# Side-chain replacements in a minibinder against a Nostoc cAMP-binding domain

The target is a cAMP-binding domain from Nostoc, of the kind found in CRP and the regulatory subunits of cAMP-dependent protein kinases.

Target sequence: MSLNKNALDQPANHLLATLPASDYERLVPHLKLVLLSSRQILHEAGERIAQVYFPNKAVVSIITTMEDGSTVEAGLVSNEGMVGIPVILGDNITTTTALVQIPDSAMQMDADILRSEFNRGTALQSVLLRYVQGMYTKESEF

Starting binder, 64 residues: MYSLPLPTEDPETEEELDALGRRNLEAFRRFARRHAGDPRIVEAAFNLTEYLYEQVEREYRARQ

This is the structural model for those sequences.
């Protein structure tokens, strides 16, 4: 399946859009435009993460079930973020379930390739680390 | 990333299940007021709130 050239030239996902053009071009061969379905499970807790996702218009929930099974902490990932953060934190086994709440498009990438590109220490690393820092420094919005 | 903490206690009675539903709806309403300028995120939060309640209700019904 060929990729939509316009989607790759001007990514709607803001993390990808902030990359310098040369850094983004390195990722292009590894990005796939996908359409995510309502309630599709992208990652299941306890499983290895094989793919990461950069939502364009899709919105994905990140659901953490506590060990006792009675408490859920949830977040929403929109076009400002990425689904699959544990991959760059060094652990391919996720404790979260990623579930699609708004069906639409996202860019998909092999997790191992993302980790390899992240470890090159280029703009991709800086952008993703800043995103992760923003997750911890923003107060929960209830 | 937007955060929406939703407790999912294991209700043992209909009254506890209803109370959980009310707490989750109130949490959603606060989120919706905070993010009123982004209706897509509000819709996603509602869908998430509904999904989590459905899972708790299903498990509760299975135990009855």
């Amino acid at each position: 399946m060929s990729l939509n050239k316009n989607a790759l030239d001007q990514p709607a996902n803001h993390l990808l859009a902030t990359l310098p053009a040369s850094d983004y071009e390195r990722l292009v061969p590894h990005l796939k435009l996908v359409l995510l379905s309502s309630r599709q499970i992208l990652h299941e807790a306890g499983e290895r993460i094989a793919q990461v996702y950069f939502p364009n218009k899709a919105v994905v929930s990140i659901i953490t079930t506590m060990e006792d099974g009675s408490t859920v902490e949830a977040g929403l990932v929109s076009n400002e973020g990425m689904v699959g953060i544990p991959v760059i934190l060094g652990d391919n086994i996720t404790t979260t379930t990623a579930l699609v709440q708004i069906p639409d498009s996202a860019m998909q990438m092999d997790a191992d390739i993302l980790r390899s590109e992240f470890n090159r220490g280029t703009a991709l690393q800086s952008v993703l680390l800043r995103y992760v820092q923003g997750m911890y420094t923003k107060e929960s919005e209830f | 990333m937007y955060s929406l903490p939703l407790p999912t206690e294991d209700p043992e009675t209909e009254e506890e299940l209803d109370a959980l539903g009310r707490r989750n709806l109130e949490a959603f309403r606060r989120f919706a007021r905070r993010h009123a300028g982004d209706p897509r995120i509000v819709e996603a939060a509602f869908n998430l709130t509904e999904y989590l309640y459905e899972q708790v209700e299903r498990e509760y019904r299975a135990r009855q």

The site spans target strands bearing V59, I63, V72, L76 and Q101, flanked by loop residues R39, S70 and F142 and by a helix carrying M135. The binder meets it with an N-terminal strand and two helices.

All structures are computed, and so is every judgment that binding rises, falls or holds steady. Each variant is made from and compared with the reference, the best design up to that point.

## 1. N47->H, E50->S and E54->M

Replacing N47->H, E50->S and E54->M in the second helix makes the modelled interaction much weaker. In the reference, binder N47 hydrogen-bonds to the backbone of target Q101, while E54 forms a salt bridge with target R39 and E50 only grazes it. The variant has no reliable pose. Removing both acids near R39 may matter, but the three effects cannot be separated.

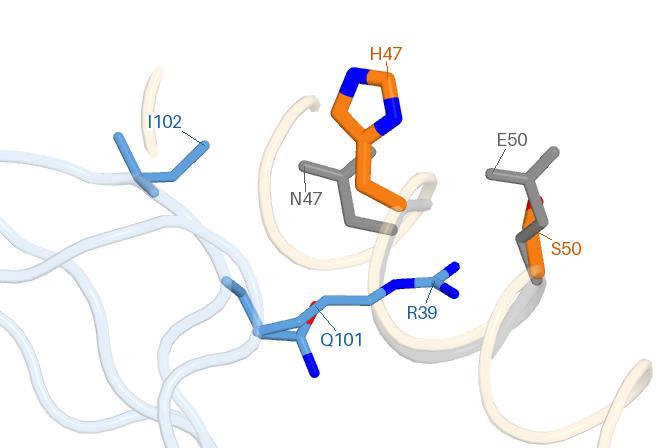
N47->H and E50->S near target R39, Q101 and I102, overlaid on the reference pose, with old side chains gray, new ones orange and target residues blue. In every panel, a dashed line is a polar contact in that particular model; only those that persist from model to model count as bonds in the text.

## 2. F31->W

With F31->W in the first helix, the modelled interaction weakens sharply. Binder F31 rests against target L76 and F142, whereas the tryptophan variant cannot be placed with confidence. The larger ring may not fit the space that phenylalanine fills.

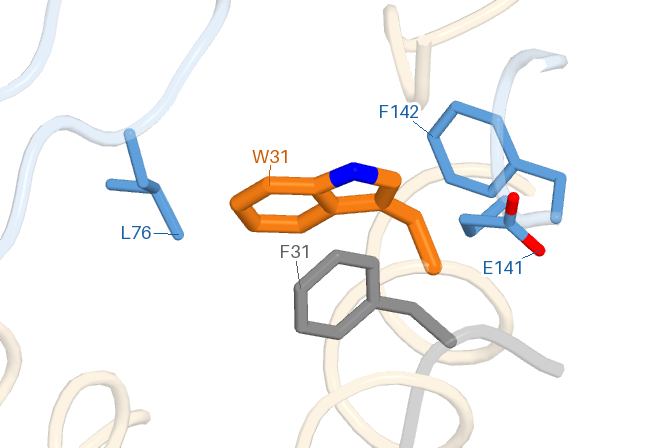
F31->W, overlaid on the reference pose, with target L76, E141 and F142.

## 3. P7->S, R34->E and N47->Y

The combination P7->S, R34->E and N47->Y gives a far weaker modelled interaction. Binder P7, in the strand, only brushes target V72, but R34, in the first helix, pairs with target E141. Glutamate there would bring like charges together, and tyrosine removes the N47 amide beside target Q101. Either could explain why no dependable pose emerges.

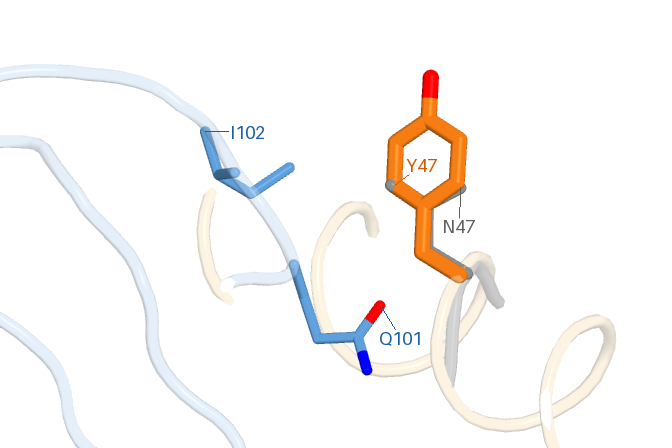
N47->Y, overlaid on the reference pose, with target Q101 and I102.

## 4. S3->L

The strand replacement S3->L leaves the modelled interaction about as strong as before. Serine makes only glancing contacts, while leucine packs against target K138 and F142. Elsewhere, binder M1 gains target I62 and T8 gains T71, but binder F31 loses F142. Gains and losses may cancel, and the starting design remains the reference.

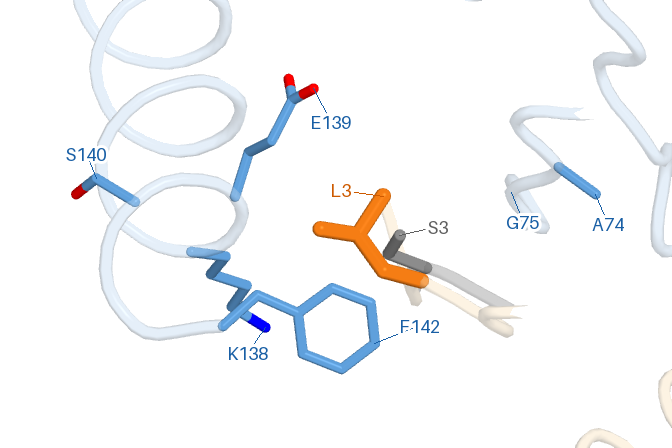
S3->L with target A74, G75, K138, E139, S140 and F142.

## 5. H35->M

After H35->M in the first helix, the modelled interaction is much weaker. Binder H35 has no persistent contact with the target, yet the variant lacks a trustworthy pose. The contacts do not explain this result.

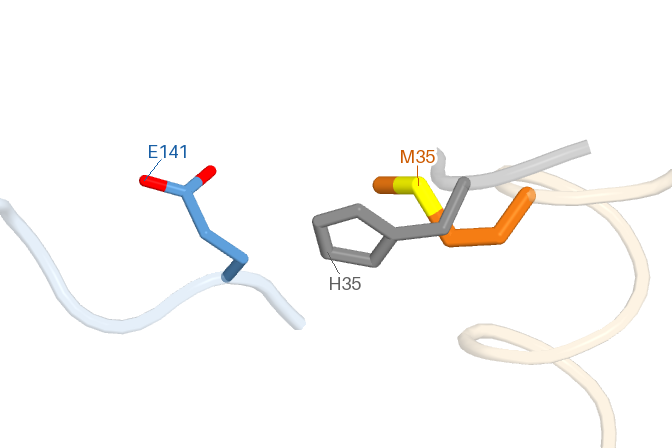
H35->M, overlaid on the reference pose, with target E141.

## 6. E9->L

E9->L, in the loop after the strand, weakens the modelled interaction. Binder E9 shares a backbone hydrogen bond with target S70. The variant adopts a different pose, with L9 against target A123 and S126. An exposed hydrophobic side chain may favor this competing arrangement.

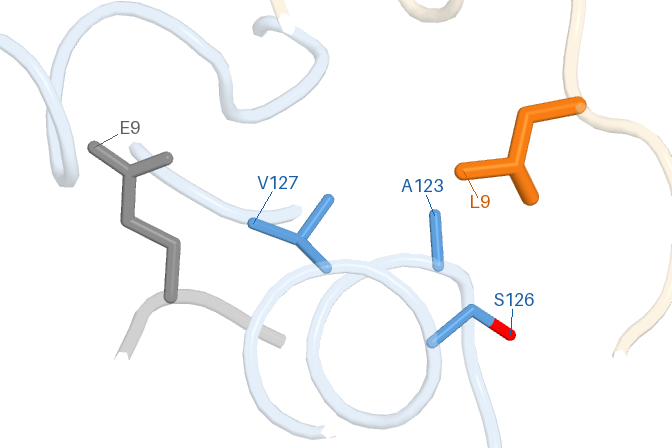
E9->L with target A123, S126 and V127, the old binder overlaid on the new pose.

## 7. Y2->D, L4->M and N47->R

A large drop in the modelled interaction follows Y2->D, L4->M and N47->R. In the reference, binder Y2 and L4 pair through their backbones with target L76 and A74, and their side chains lie on L76 and F142, respectively. Aspartate is a poor strand former and a poor partner for leucine, and arginine is much longer than N47. No pose is reliable, and no single cause is isolated.

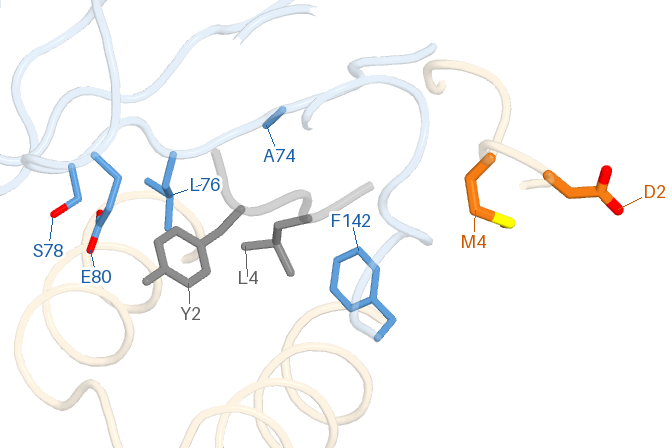
Y2->D and L4->M, overlaid on the reference pose, with target A74, L76, S78, E80 and F142.

## 8. L4->R

On its own, L4->R makes the modelled interaction far weaker. The strand's pairing with target A74 and packing on F142 give way to an uncertain pose. Arginine can make the same backbone bonds, so the likely problem is its long, charged side chain in a nonpolar setting.

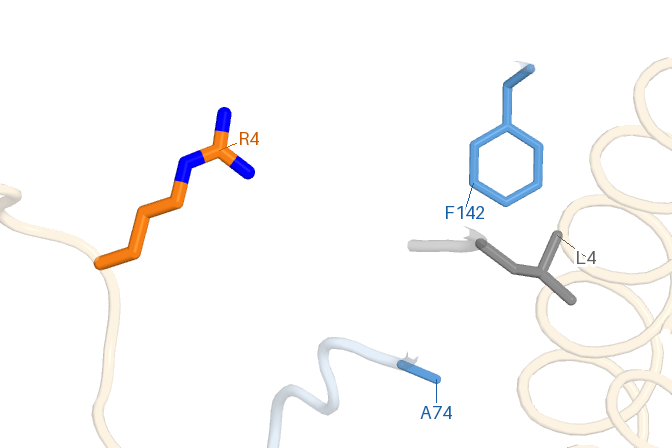
L4->R, overlaid on the reference pose, with target A74 and F142.

## 9. A45->L

The modelled interaction weakens greatly with A45->L in the second helix. Binder A45 lies just within reach of target L76, and the leucine variant finds no convincing pose. The slight contact need not mean spare room, as a larger side chain could crowd the interface or the binder's own core.

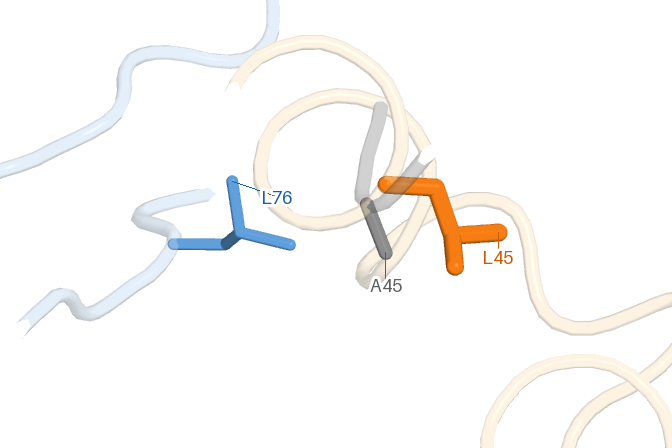
A45->L, overlaid on the reference pose, with target L76.

## 10. L4->Q, R34->N and A44->P

Together, L4->Q, R34->N and A44->P leave the modelled interaction much weaker. Binder A44, in the second helix, nestles among target V59, L76 and I102, and proline could distort that helix. Glutamine also puts a polar group beside target F142, and asparagine cannot keep the salt bridge to target E141. Any of these may contribute to the unresolved pose.

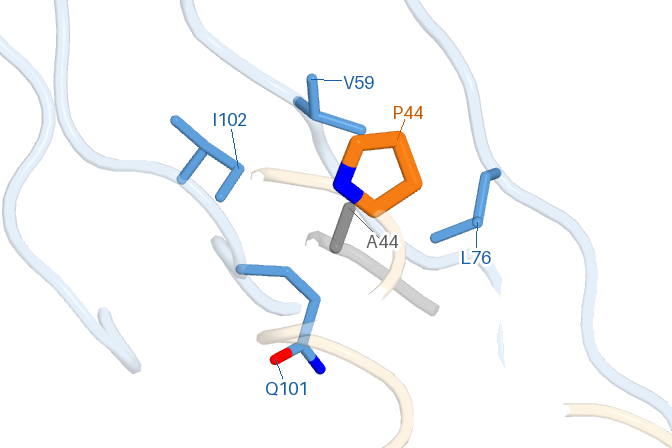
A44->P, overlaid on the reference pose, with target V59, L76, Q101 and I102.

## 11. L52->N

L52->N in the second helix produces a much weaker modelled interaction. Leucine covers target I63 and V72, whereas asparagine only skims V72. Binder P5 and F31 also lose target F142, and binder R40 loses V59. A short polar side chain appears unable to cover this hydrophobic patch, loosening the wider interface.

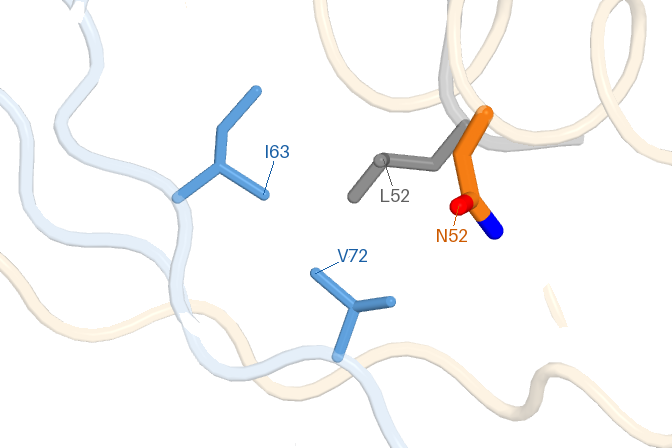
L52->N with target I63 and V72.

## 12. N47->V

With N47->V alone, the modelled interaction is far weaker. Valine has no side-chain group to hydrogen-bond with the backbone of target Q101, and the pose becomes unreliable. The histidine, tyrosine and arginine variants, though they carry other replacements, also fit a preference for asparagine's compact amide.

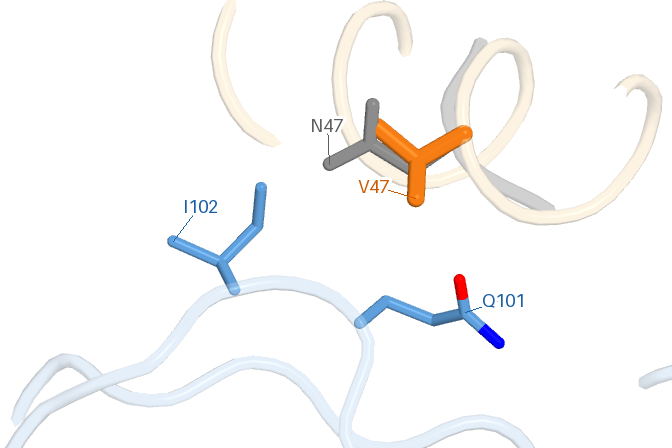
N47->V with target Q101 and I102.

## 13. P5->K

The strand replacement P5->K makes the modelled interaction stronger. Proline packs on target F142, while lysine only lightly touches T71, V72 and E73. Binder T8 gains a hydrogen bond to the backbone of target T71, and the backbone of binder L48 gains one to Q101. Some packing on target L76 and I63 is lost.

Removing proline may let the strand settle better, and a positive charge may suit the nearby E73, although no salt bridge appears. This variant becomes the reference.

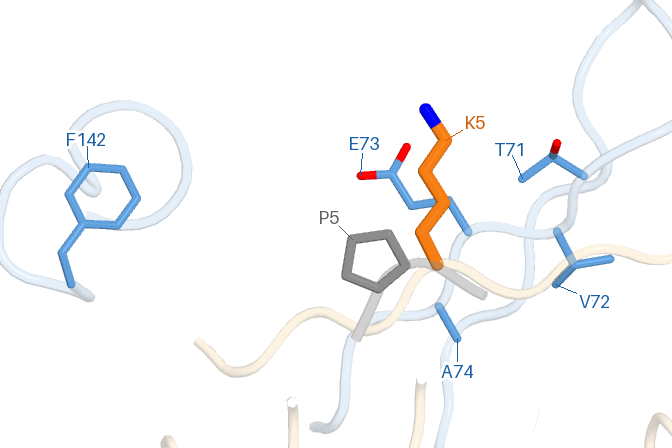
P5->K with target T71, V72, E73, A74 and F142.

## 14. M1->F

At the N-terminus, M1->F weakens the modelled interaction. Phenylalanine keeps methionine's contacts with target G75 and M135, adds V77, and hydrogen-bonds through its backbone to E80. Binder Y2 also regains packing on target L76. These added contacts do not account for the decline.

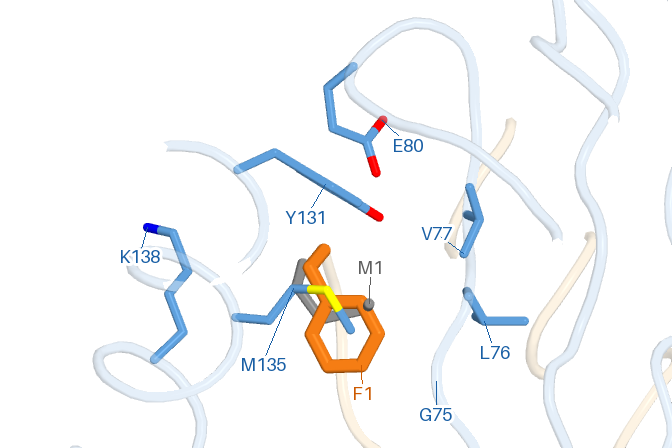
M1->F with target G75, L76, V77, E80, Y131, M135 and K138.

## 15. E54->W

The modelled interaction gets weaker with E54->W in the second helix. Glutamate forms a salt bridge with target R39, while tryptophan makes no lasting target contact. The uncompensated loss of the charge pair is the likely cause, and may also contribute in variant 1.

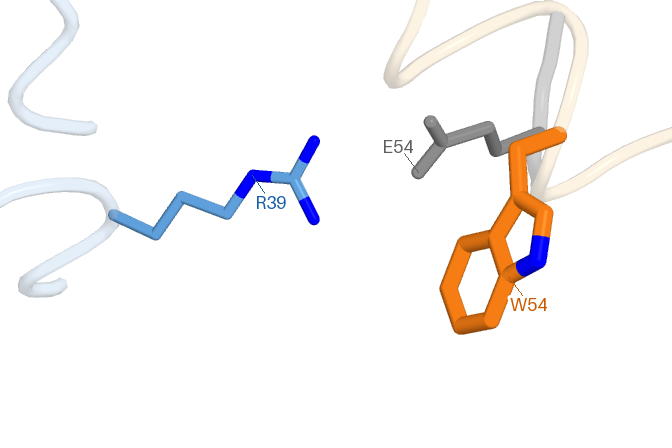
E54->W with target R39.

## 16. S3->R, T8->V and E16->D

Combining S3->R, T8->V and E16->D strengthens the modelled interaction. Where serine scarcely meets the target, binder R3 forms a salt bridge with E73, hydrogen-bonds to the backbone of M135 and packs on F142. In the loop, V8 gives up threonine's hydrogen bonds to target G69 and T71, but keeps the backbone pairing with S70 and packs along S70, T71 and V72. Binder E9 regains its backbone bond to S70.

Position 16, in the first helix, has no steady target contact before or after. The new polar contacts of R3 are a plausible source of the gain, but no replacement is tested alone. All three join K5 in the new reference.

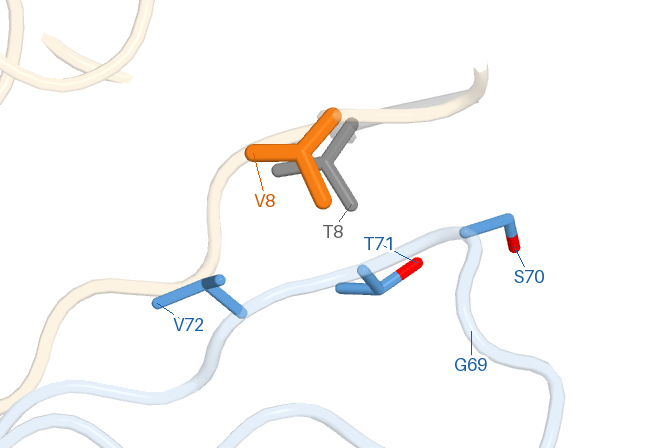
T8->V with target G69, S70, T71 and V72.

## 17. A45->E

A45->E greatly weakens the modelled interaction. The light contact of binder A45 with target L76 is replaced by no dependable pose at all. Since both leucine and glutamate have this effect, size is the simplest shared explanation, with charge a possible added cost.

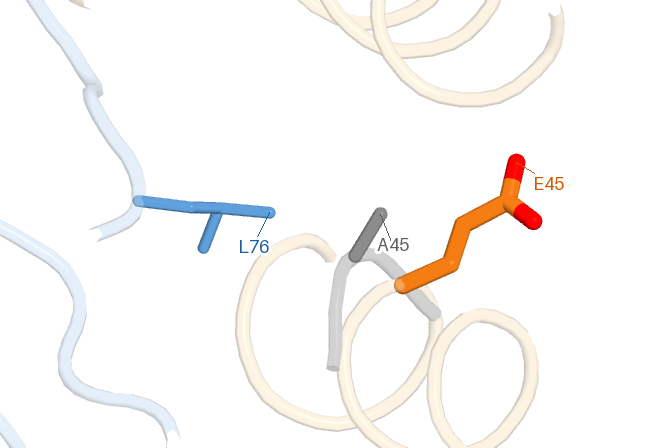
A45->E with target L76.

## 18. Y2->D, E43->D and L48->A

The variant with Y2->D, E43->D and L48->A has a far weaker modelled interaction. Binder Y2 pairs with and packs on target L76, whereas D2 holds no steady contact. In the second helix, D43 hardly reaches target I102, on which E43 rests, and A48 keeps only Q101 from leucine's packing on S61, I63 and Q101.

Binder L52 picks up target I63, but M1, R3 and E9 each lose a contact. The shorter side chains probably leave the surface underfilled, though their individual shares are unknown.

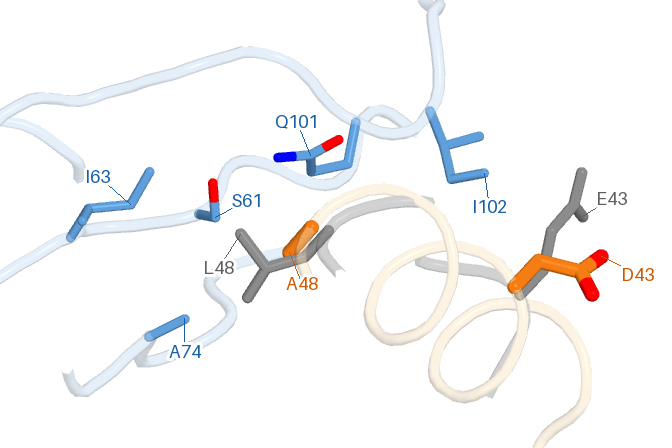
L48->A and E43->D with target S61, I63, A74, Q101 and I102.

## 19. E43->S, A45->S and E50->F

With E43->S, A45->S and E50->F in the second helix, the modelled interaction is much weaker. Binder E43 lies against target I102, while A45 and E50 only graze L76 and R39. The variant has no reliable pose. Shortening position 43, adding a hydroxyl at 45 or removing an acid near R39 could each contribute.

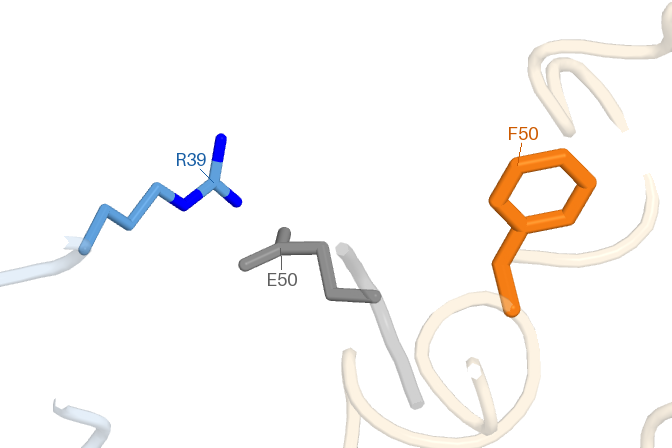
E50->F, overlaid on the reference pose, with target R39.

## Final design and what the target favors

The best design is variant 16, which carries S3->R, P5->K, T8->V and E16->D. Its predicted interface is confident, and its modelled interaction is far stronger than that of the starting binder.

Final sequence: MYRLKLPVEDPETEEDLDALGRRNLEAFRRFARRHAGDPRIVEAAFNLTEYLYEQVEREYRARQ

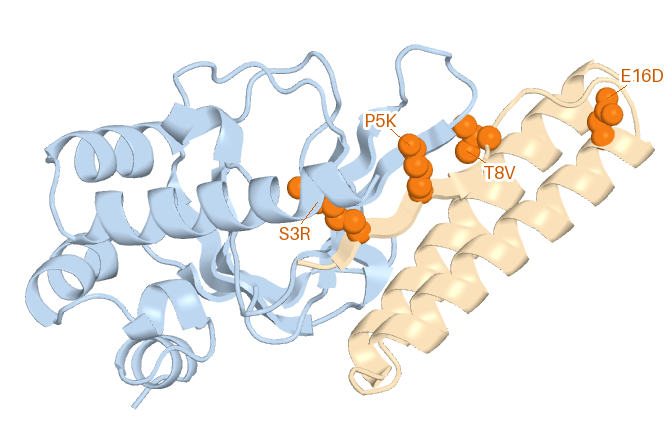
The whole final complex, with the target pale blue, the binder pale orange and the side chains that differ from the start as orange spheres.

The predictions favor a binder strand whose backbone pairs with target L76, A74, V72 and S70 through positions 2, 4, 6, 8 and 9. Along it, they favor leucine over arginine at 4 and lysine over proline at 5. Tyrosine at 2, arginine at 3 facing target E73, and valine at 8 are supported only by combined replacements.

On the helices, they favor closely fitted nonpolar side chains: binder F31 on target L76, L52 on V72, alanine at 45 and, less directly, A44 and L48 over target V59, I63 and I102. The preferred polar anchors are binder N47 at the backbone of target Q101 and an acid at 54 opposite R39.

The predictions disfavor extra bulk at binder positions 1, 31 and 45, a short polar residue at 52, and leucine at 9. Replacing H35 also calls for caution, despite its lack of steady target contact.